Side-chain changes in a minibinder against a bacterial amidohydrolase-related protein

The starting design was a 90-residue helical minibinder set against a surface made mostly of loops on its target, a bacterial amidohydrolase-related domain-containing protein.

Target sequence: MTIVDTHCHIGLHKYEPVESLTYHMDQSGVDKAVFIQYGGNNENLYMIDSAAEQPGRFQAAMIVAPDEDGARIRYWAELGIVGIRLPAASRATGSDPLAHWRAAADIGLVVSAPSRPSALLSDEFTEVLDTFPDLQIVIEHLAGVGSDAAAPYDEYRSALQLAERPNLTIKLPGFGEICKLPLPFDPIPPLADMALEAFGPDRMMWGSDYPPVSGREGYRNSLSVPLAYFSELNDDERAAIFGGTALKVWKFD

Starting binder sequence: SSEVERVLENLLEVVEASRRIDDDEFLDRAINAVKEALEGLEEGDAEEALKKVVAMLEWFIDMYEDPPFPGMSFEDIEEAIEKIREYLAQ

Predicted complex (target, then binder):
Amino acid sequence: MTIVDTHCHIGLHKYEPVESLTYHMDQSGVDKAVFIQYGGNNENLYMIDSAAEQPGRFQAAMIVAPDEDGARIRYWAELGIVGIRLPAASRATGSDPLAHWRAAADIGLVVSAPSRPSALLSDEFTEVLDTFPDLQIVIEHLAGVGSDAAAPYDEYRSALQLAERPNLTIKLPGFGEICKLPLPFDPIPPLADMALEAFGPDRMMWGSDYPPVSGREGYRNSLSVPLAYFSELNDDERAAIFGGTALKVWKFD
Amino acid sequence: SSEVERVLENLLEVVEASRRIDDDEFLDRAINAVKEALEGLEEGDAEEALKKVVAMLEWFIDMYEDPPFPGMSFEDIEEAIEKIREYLAQ
């Protein structure tokens, strides 16, 4: 099975250069990754150049702030950026509040959405979903629900109803994001099972959140613990969650 | 209002302080938005600039792991947003 890490960061000023990421990928048997631009960096050439040096191995997504010009989104897309990071309730400044969503839809970019359940349930996000029903939107990290959440997870359950929209997928983080630290994780809350029931394996994708994961369970365990957790799924279902969904959504094919 | 003006003056000070230690283009954009809002208050035409400040502050809350401005928590940023919105609502 091809394993894809759909959420990691590289940098020369913050975080680590790509060589540090590829070392962890190689040690853990991770074949491909999506670079997500980190907060504070509007320069995307390092991600683009790093992907070009290893053809077919990486995709990259830029950050989009509210005042971003849609022409700059197209500029970066022409240089190889395939996605934008955009919160679910985000609106552009200026005459078209949906300008960034429209640019993504028009160009065919993937939107990676860092959002809590309240933003996913907002009228703002409902408007996006109604206006752009074919736009590929990836909900980050189980909707931002983590180790401080408690049963019965009502707001998370409500946000998971968005799985009725076929253009949505959801990122599965390393379990250090949903469990109390450190390893071993006991208990593991049912958040990943709830997402699997709602979205199915063909609309879930794993991501490490490297380098921040190094302060939690570490890169290897960010993959191995969820793999073990889903050991009762069949081979095709696991292959989808840990690679196949990402290959389709992020257009590695 | 002198209250919203003080909120903006404090915000400008802390965002400029952050920019002096971080090479972060988004801080430059925030500084410009706050300056435009202060100028707009002086001229009696601040509505669009204040909306831009609110949009940028909300974006910082959603996108940054840690509060980006020295001495301001995320709760302090949310309070600044609330005061600007109260001004916009009159």
């Amino acid at each position: 099975m091809t394993i894809v890490d759909t959420h990691c960061h590289i940098g020369l000023h913050k975080y680590e250069p790509v060589e540090s990421l590829t070392y962890h990928m190689d040690q853990s048997g991770v074949d491909k990754a999506v670079f997500i631009q980190y907060g504070g960096n509007n320069e995307n050439l390092y991600m683009i150049d790093s992907a070009a040096e290893q053809p077919g191995r990486f995709q990259a997504a830029m950050i989009v702030a509210p005042d971003e010009d849609g022409a700059r989104i197209r500029y970066w897309a022409e240089l190889g950026i395939v996605g934008i990071r955009l919160p679910a309730a985000s609106r552009a400044t200026g005459s078209d509040p949906l300008a960034h969503w429209r640019a993504a839809a028009d160009i065919g970019l993937v939107v990676s959405a860092p959002s809590r359940p309240s933003a996913l349930l907002s009228d703002e996000f409902t408007e996006v979903l109604d206006t752009f029903p074919d736009l590929q939107i990836v909900i980050e990290h189980l909707a931002g629900v983590g180790s401080d959440a408690a049963a019965p997870y009502d707001e998370y359950r409500s946000a998971l109803q968005l799985a009725e929209r076929p253009n949505l997928t959801i990122k599965l983080p390393g379990f250090g994001e949903i469990c109390k630290l450190p390893l071993p994780f006991d208990p593991i809350p049912p958040l990943a099972d709830m997402a699997l029931e709602a979205f199915g394996p063909d609309r879930m994708m794993w991501g490490s959140d490297y380098p921040p994961v190094s302060g939690r369970e570490g890169y290897r365990n960010s993959l191995s613990v969820p793999l073990a957790y889903f050991s009762e799924l069949n081979d095709d279902e696991r292959a989808a969650i840990f690679g196949g969904t990402a290959l389709k959504v992020w257009k590695f094919d | 209002s002198s209250e919203v003006e003080r909120v903006l003056e404090n915000l400008l000070e802390v965002v400029e302080a952050s920019r002096r230690i971080d090479d972060d283009e988004f801080l430059d954009r925030a500084i410009n938005a706050v300056k435009e809002a202060l100028e707009g208050l002086e001229e009696g035409d601040a509505e669009e600039a204040l909306k831009k400040v609110v949009a940028m502050l909300e974006w910082f809350i959603d996108m940054y792991e840690d509060p980006p401005f020295p001495g301001m928590s995320f709760e302090d940023i949310e309070e600044a947003i609330e005061k600007i919105r109260e001004y916009l609502a009159q």

Every structure and every verdict on binding here was computed, not measured. Target residues are always labeled as such, and all others belong to the binder.

D24 and the second helix met two target loops. D24 lay against target G40, E25 hydrogen-bonded to target N42, F26 bridged target G40–N42 and target I63 and A65, and R29 formed salt bridges with target D67 and E68. Along the third helix, K52 touched target T93, while A55 and M56 met target P66. W59 covered target I63–P66 and hydrogen-bonded to the backbone of target V64. D62 touched target P87, and M63 rested on target I63, R85 and P87. Just past the helix, Y64 leaned on target G39 and hydrogen-bonded to the backbone of target G40.

Each trial was built on and compared with the baseline, meaning the best design up to that point.

1. The model suggested that D24Y left affinity for the target lower than before. The loop aspartate had rested on target G40, whereas the tyrosine found no lasting partner. Neighboring D23 moved onto that glycine, but E25 lost its packing against target N42 and A55 slipped off target P66. The large ring may have shifted how the binder sat, and the starting design remained the baseline.

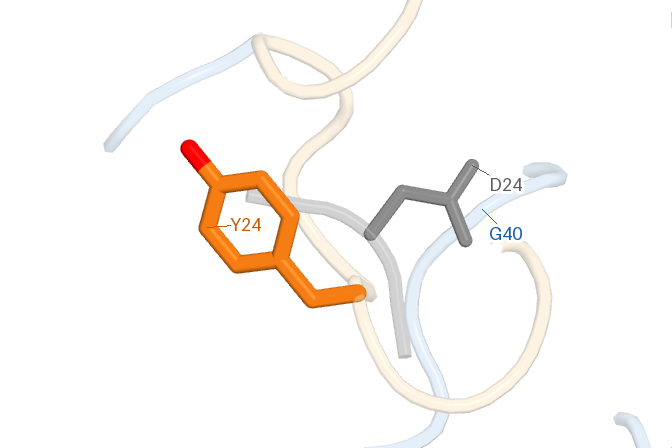
D24Y beside target G40, with the old side chain in gray, the new one in orange and target residues in blue. Each close-up shows one of several predicted models, with close polar atoms joined by dashes; only those that persist from model to model count as bonds in the text.

2. When E25T was modeled, the complex with the target was essentially unaffected. In the second helix, threonine kept a hydrogen bond to target N42 and traded the glutamate's packing there for hydrogen bonds with the backbone of target G40. W59 also reached target P87, and M63 reached target P114. Gains and losses apparently balanced, and the mutation was not kept.

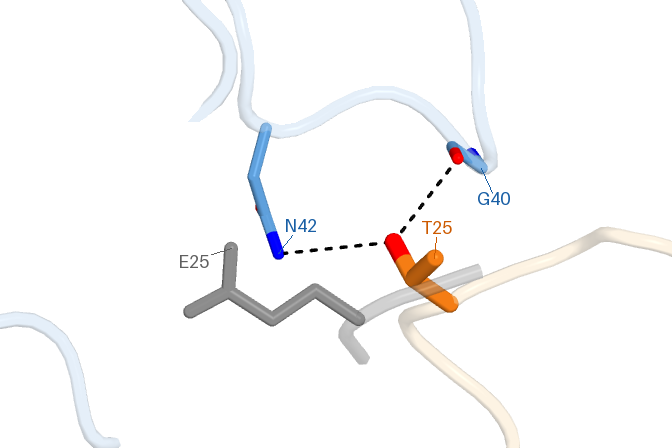
E25T with target G40 and N42.

3. The way I read the prediction, F26L was a large loss for binding. The phenylalanine had spanned target G40, N41, N42, I63 and A65, but with leucine the binder could not be placed reliably, leaving no new contacts to examine. A branched aliphatic side chain may have fitted poorly where the flat ring had lain, so being hydrophobic was apparently not enough. F26 stayed.

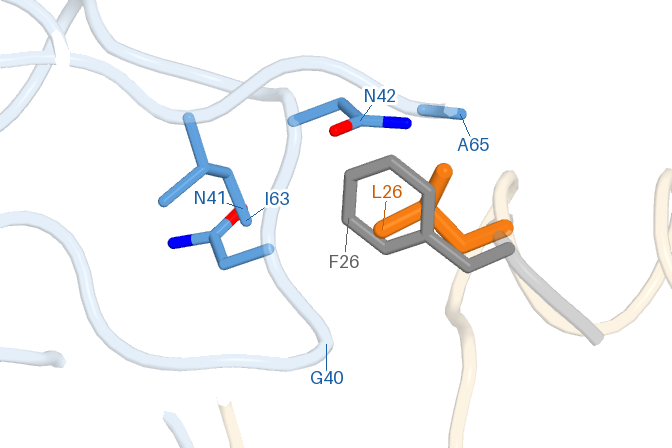
F26L among target G40, N41, N42, I63 and A65.

4. Incorporating A17E was predicted to boost affinity, and it became part of the baseline. Neither alanine nor glutamate at this first-helix position made steady contact with the target. Elsewhere, E25 gained a backbone-to-backbone hydrogen bond with target G40 and W59 reached target P87, while Y64 loosened from target G39. The benefit was presumably indirect, and the contacts did not clearly explain it.

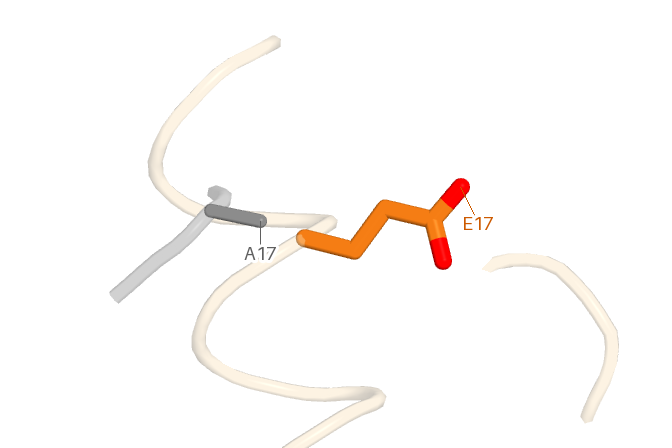
A17E, with no target residue near enough to be drawn.

5. The takeaway for Y64S was that predicted binding deteriorated. In this baseline the loop tyrosine only grazed target G39 and G40, and the much shorter serine held no contact at all. The neighbors shifted too: F26 lost target N41, and W59 lost its packing on target V64 and A65. Even a lightly touching tyrosine may have helped seat the surrounding side chains, and it was retained.

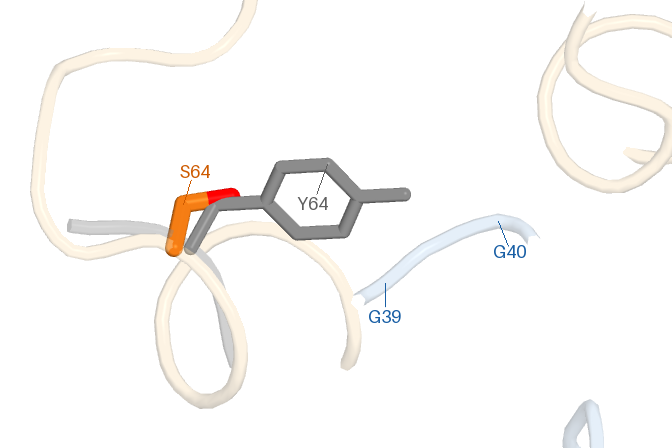
Y64S near target G39 and G40.

6. For Y64L, the computed call was worse. Leucine offered more hydrophobic bulk than serine, yet it too failed to replace the tyrosine's light touch on target G39 and G40. D24 and E25 lost their contacts with target G40, and F26 again left target N41. The position seemed to need something more specific than bulk, so the baseline stood.

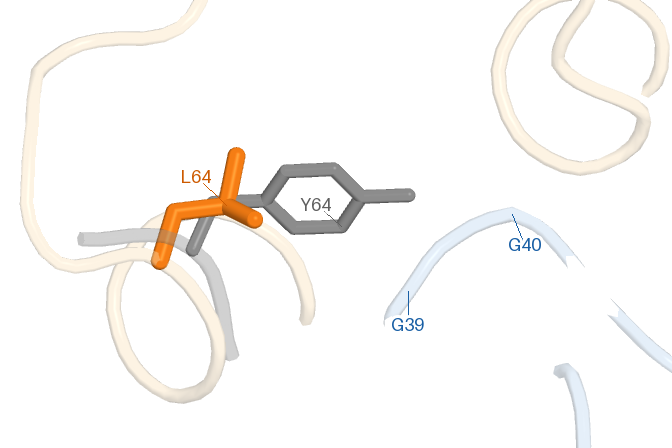
Y64L near target G39 and G40.

7. The model suggested that M63L left affinity far higher than before. At the end of the third helix, leucine kept the methionine's contacts with target I63, R85 and P87 and gave up target P114. Next door, Y64 settled onto target G39 and G40, although W59 lost target P87 and R29 lost its salt bridge with target E68. Leucine is shorter and less flexible than methionine, and it may have filled this site more snugly while letting the tyrosine seat. The baseline now carried A17E/M63L.

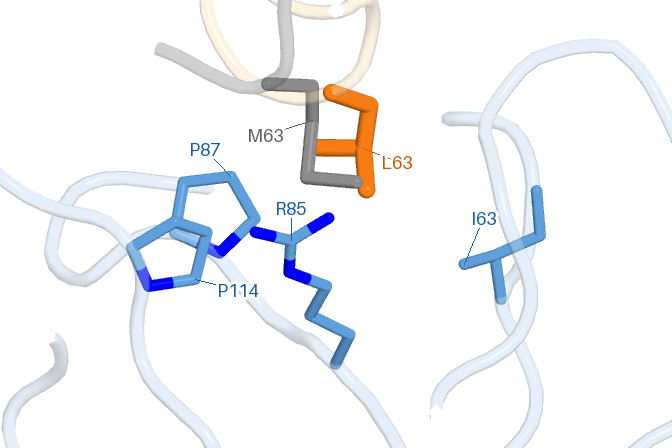
M63L with target I63, R85, P87 and P114.

8. When A55Y was modeled, the complex was strongly destabilized. The third-helix alanine had only brushed target P66 and T93, and tyrosine pressed against both. That added contact did not account for the loss, though a long, rigid ring may have been too much for the space between the chains. The mutation was dropped.

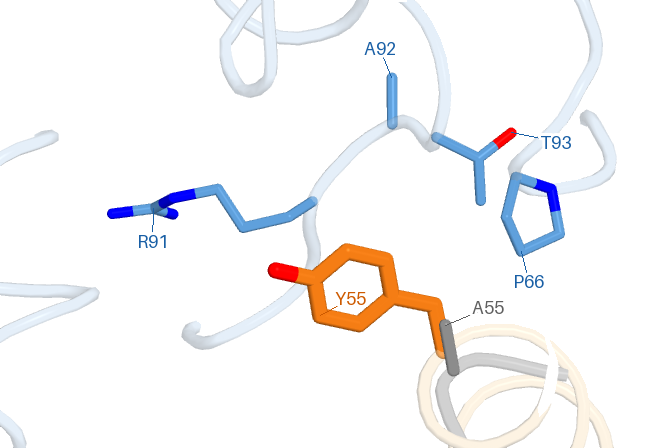
A55Y with target P66, R91, A92 and T93.

9. As I saw it, Y64F was a large loss for predicted binding. Phenylalanine still lay on target G39 and G40, but the hydrogen bond to the backbone of target G40 disappeared, and D24 lost its contact there. The two side chains differ only by a hydroxyl, which pointed to that group as an anchor on the target's glycine loop. This also fitted the results for serine and leucine, neither of which can hold a hydroxyl so far out. Y64 stayed.

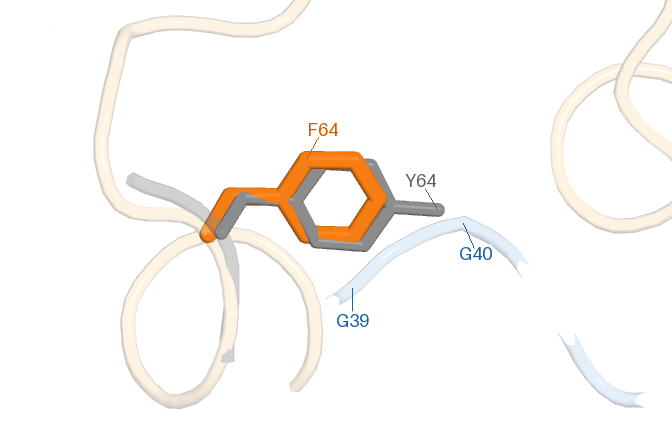
Y64F against target G39 and G40.

10. Incorporating R29L/M56L/D66L was predicted to reduce affinity sharply. L29 still touched target D67 but lost the arginine's salt bridge to it and the contact with target E68. L56 met target P66 as methionine had. In the loop after the third helix, D66 had skimmed target K14, whereas L66 had no steady partner. K52 also came away from target T93. Removing charges near oppositely charged target residues may have contributed, but no single mutation could be blamed, and none was kept.

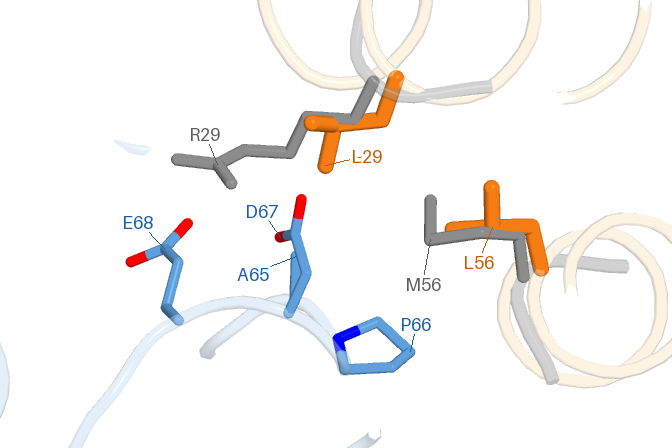
R29L and M56L with target A65, P66, D67 and E68.

11. The takeaway for F26S/Y64L/E65D was that predicted binding deteriorated severely. In the baseline, F26 had bridged two target loops, Y64 had held target G39 and G40, and loop residue E65 had touched target P212. The variant had no dependable binding pose to compare with this. Y64L had already been unfavorable alone and plausibly contributed, but the shares of the three mutations could not be separated. The baseline was unchanged.

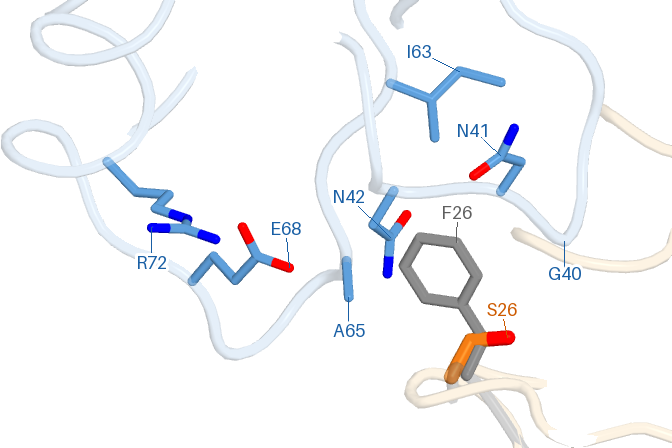
F26S with target G40, N41, N42, I63, A65, E68 and R72.

12. For R29A, the computed call was no real difference. Alanine gave up the salt bridge with target D67 and the packing on target E68, keeping only a glancing touch on the former. Salt bridges near solvent often yield little net energy because both partners are otherwise well hydrated, and that may have applied here. The baseline kept its arginine.

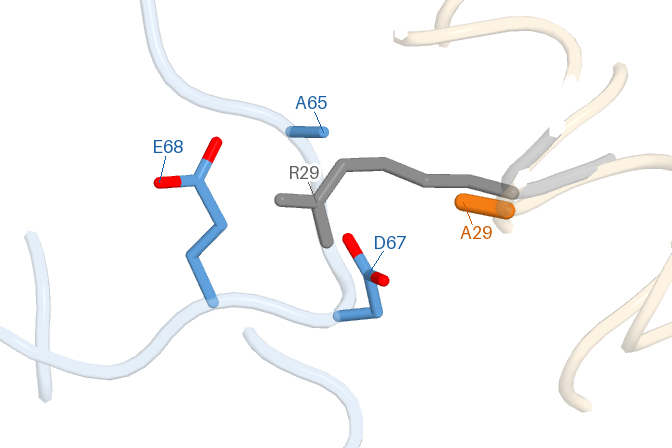
R29A with target A65, D67 and E68.

13. The model suggested that R29N left affinity lower than before. Asparagine touched and hydrogen-bonded to target D67, without the salt bridge or the reach to target E68. Since alanine had been tolerated, the missing charge alone could not explain this. A short polar group may have paid more for shedding water than its hydrogen bond returned. It was not carried forward.

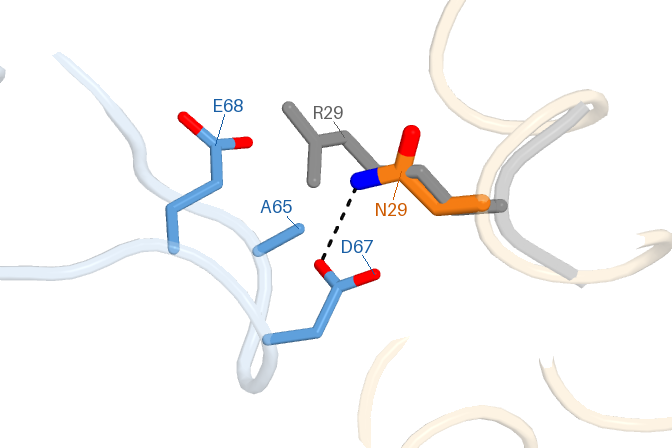
R29N with target A65, D67 and E68.

14. When F26N was modeled, the stability of the complex was about unchanged. The ring's broad packing gave way to a hydrogen bond with target N42, while R29 gained contact with target A65 and a salt bridge with target E68. Polar interactions apparently made up for the lost packing at this partly polar site. Leucine, seemingly the more conservative choice, had fared far worse, although on an earlier baseline. With no clear gain, the baseline stood.

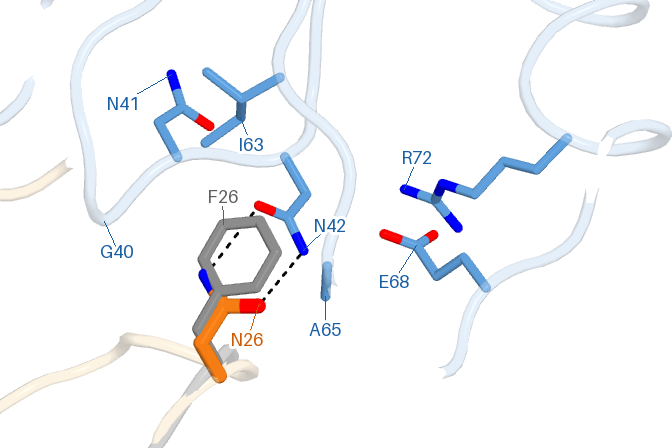
F26N with target G40, N41, N42, I63, A65, E68 and R72.

15. To my eye, D23P was a loss for modeled binding. The loop aspartate had made only faint contact with target G40, and proline held none. D22 gained a hydrogen bond to target H13 and R29 a salt bridge with target E68, so the contacts offered little explanation. Proline restricts the backbone and may have strained the loop leading into the second helix. D23 stayed.

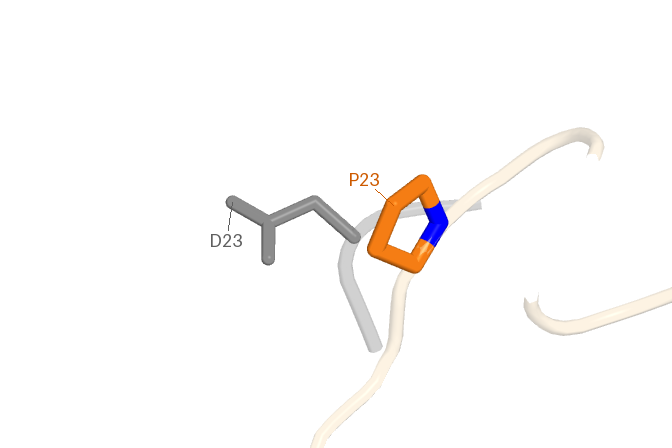
D23P, with no target residue close enough to be shown.

16. Incorporating F26N/R29K/A55I was predicted to boost affinity, and all three mutations were kept. N26 again exchanged the ring's packing for a hydrogen bond to target N42. K29 lay on target A65 and D67 and formed salt bridges with target D67 and E68, where arginine had paired only with target D67. I55 turned the alanine's light touch on target P66 and T93 into real packing, with less bulk than tyrosine. Because F26N alone had been neutral, the gain probably involved R29K, A55I or their interplay with it, but neither was tested alone.

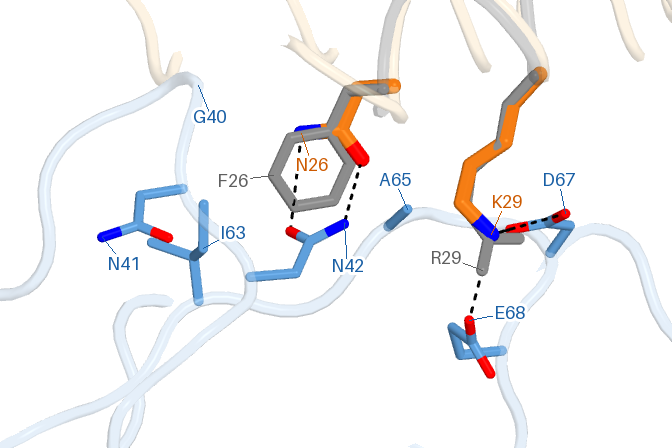
F26N and R29K with target G40, N41, N42, I63, A65, D67 and E68.

The best design overall was A17E/F26N/R29K/A55I/M63L. Its predicted binding was far better than that of the start, and its interface was modeled with confidence.

Final binder sequence: SSEVERVLENLLEVVEESRRIDDDENLDKAINAVKEALEGLEEGDAEEALKKVVIMLEWFIDLYEDPPFPGMSFEDIEEAIEKIREYLAQ

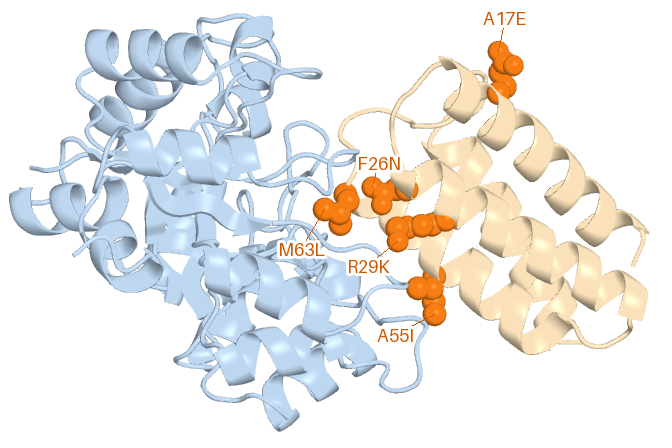
The whole final complex, with the target in pale blue, the binder in pale orange and the side chains that differ from the start as orange spheres.

For this target, the predictions favored a largely hydrophobic third helix anchored by hydrogen bonds to the target's backbone. The clearest preferences were leucine at binder position 63, against target I63, R85 and P87, and tyrosine at position 64, with its ring on target G39 and G40 and its hydroxyl available for bonding. W59 lay along target I63–P66 in both the first and final designs, though it was never varied. Isoleucine at position 55 and methionine at 56 completed that face near target P66.

On the second helix, the predictions accepted either phenylalanine or a hydrogen-bonding asparagine at position 26, beside target N42. Lysine at 29 faced the acidic target D67 and E68 in the best design, although the alanine result suggested that a charge there was dispensable. Away from the interface, glutamate was favored at 17. The changes to avoid, according to the models, were replacing Y64, even with phenylalanine, and placing tyrosine at 24 or 55, leucine at 26, asparagine at 29 or proline at 23.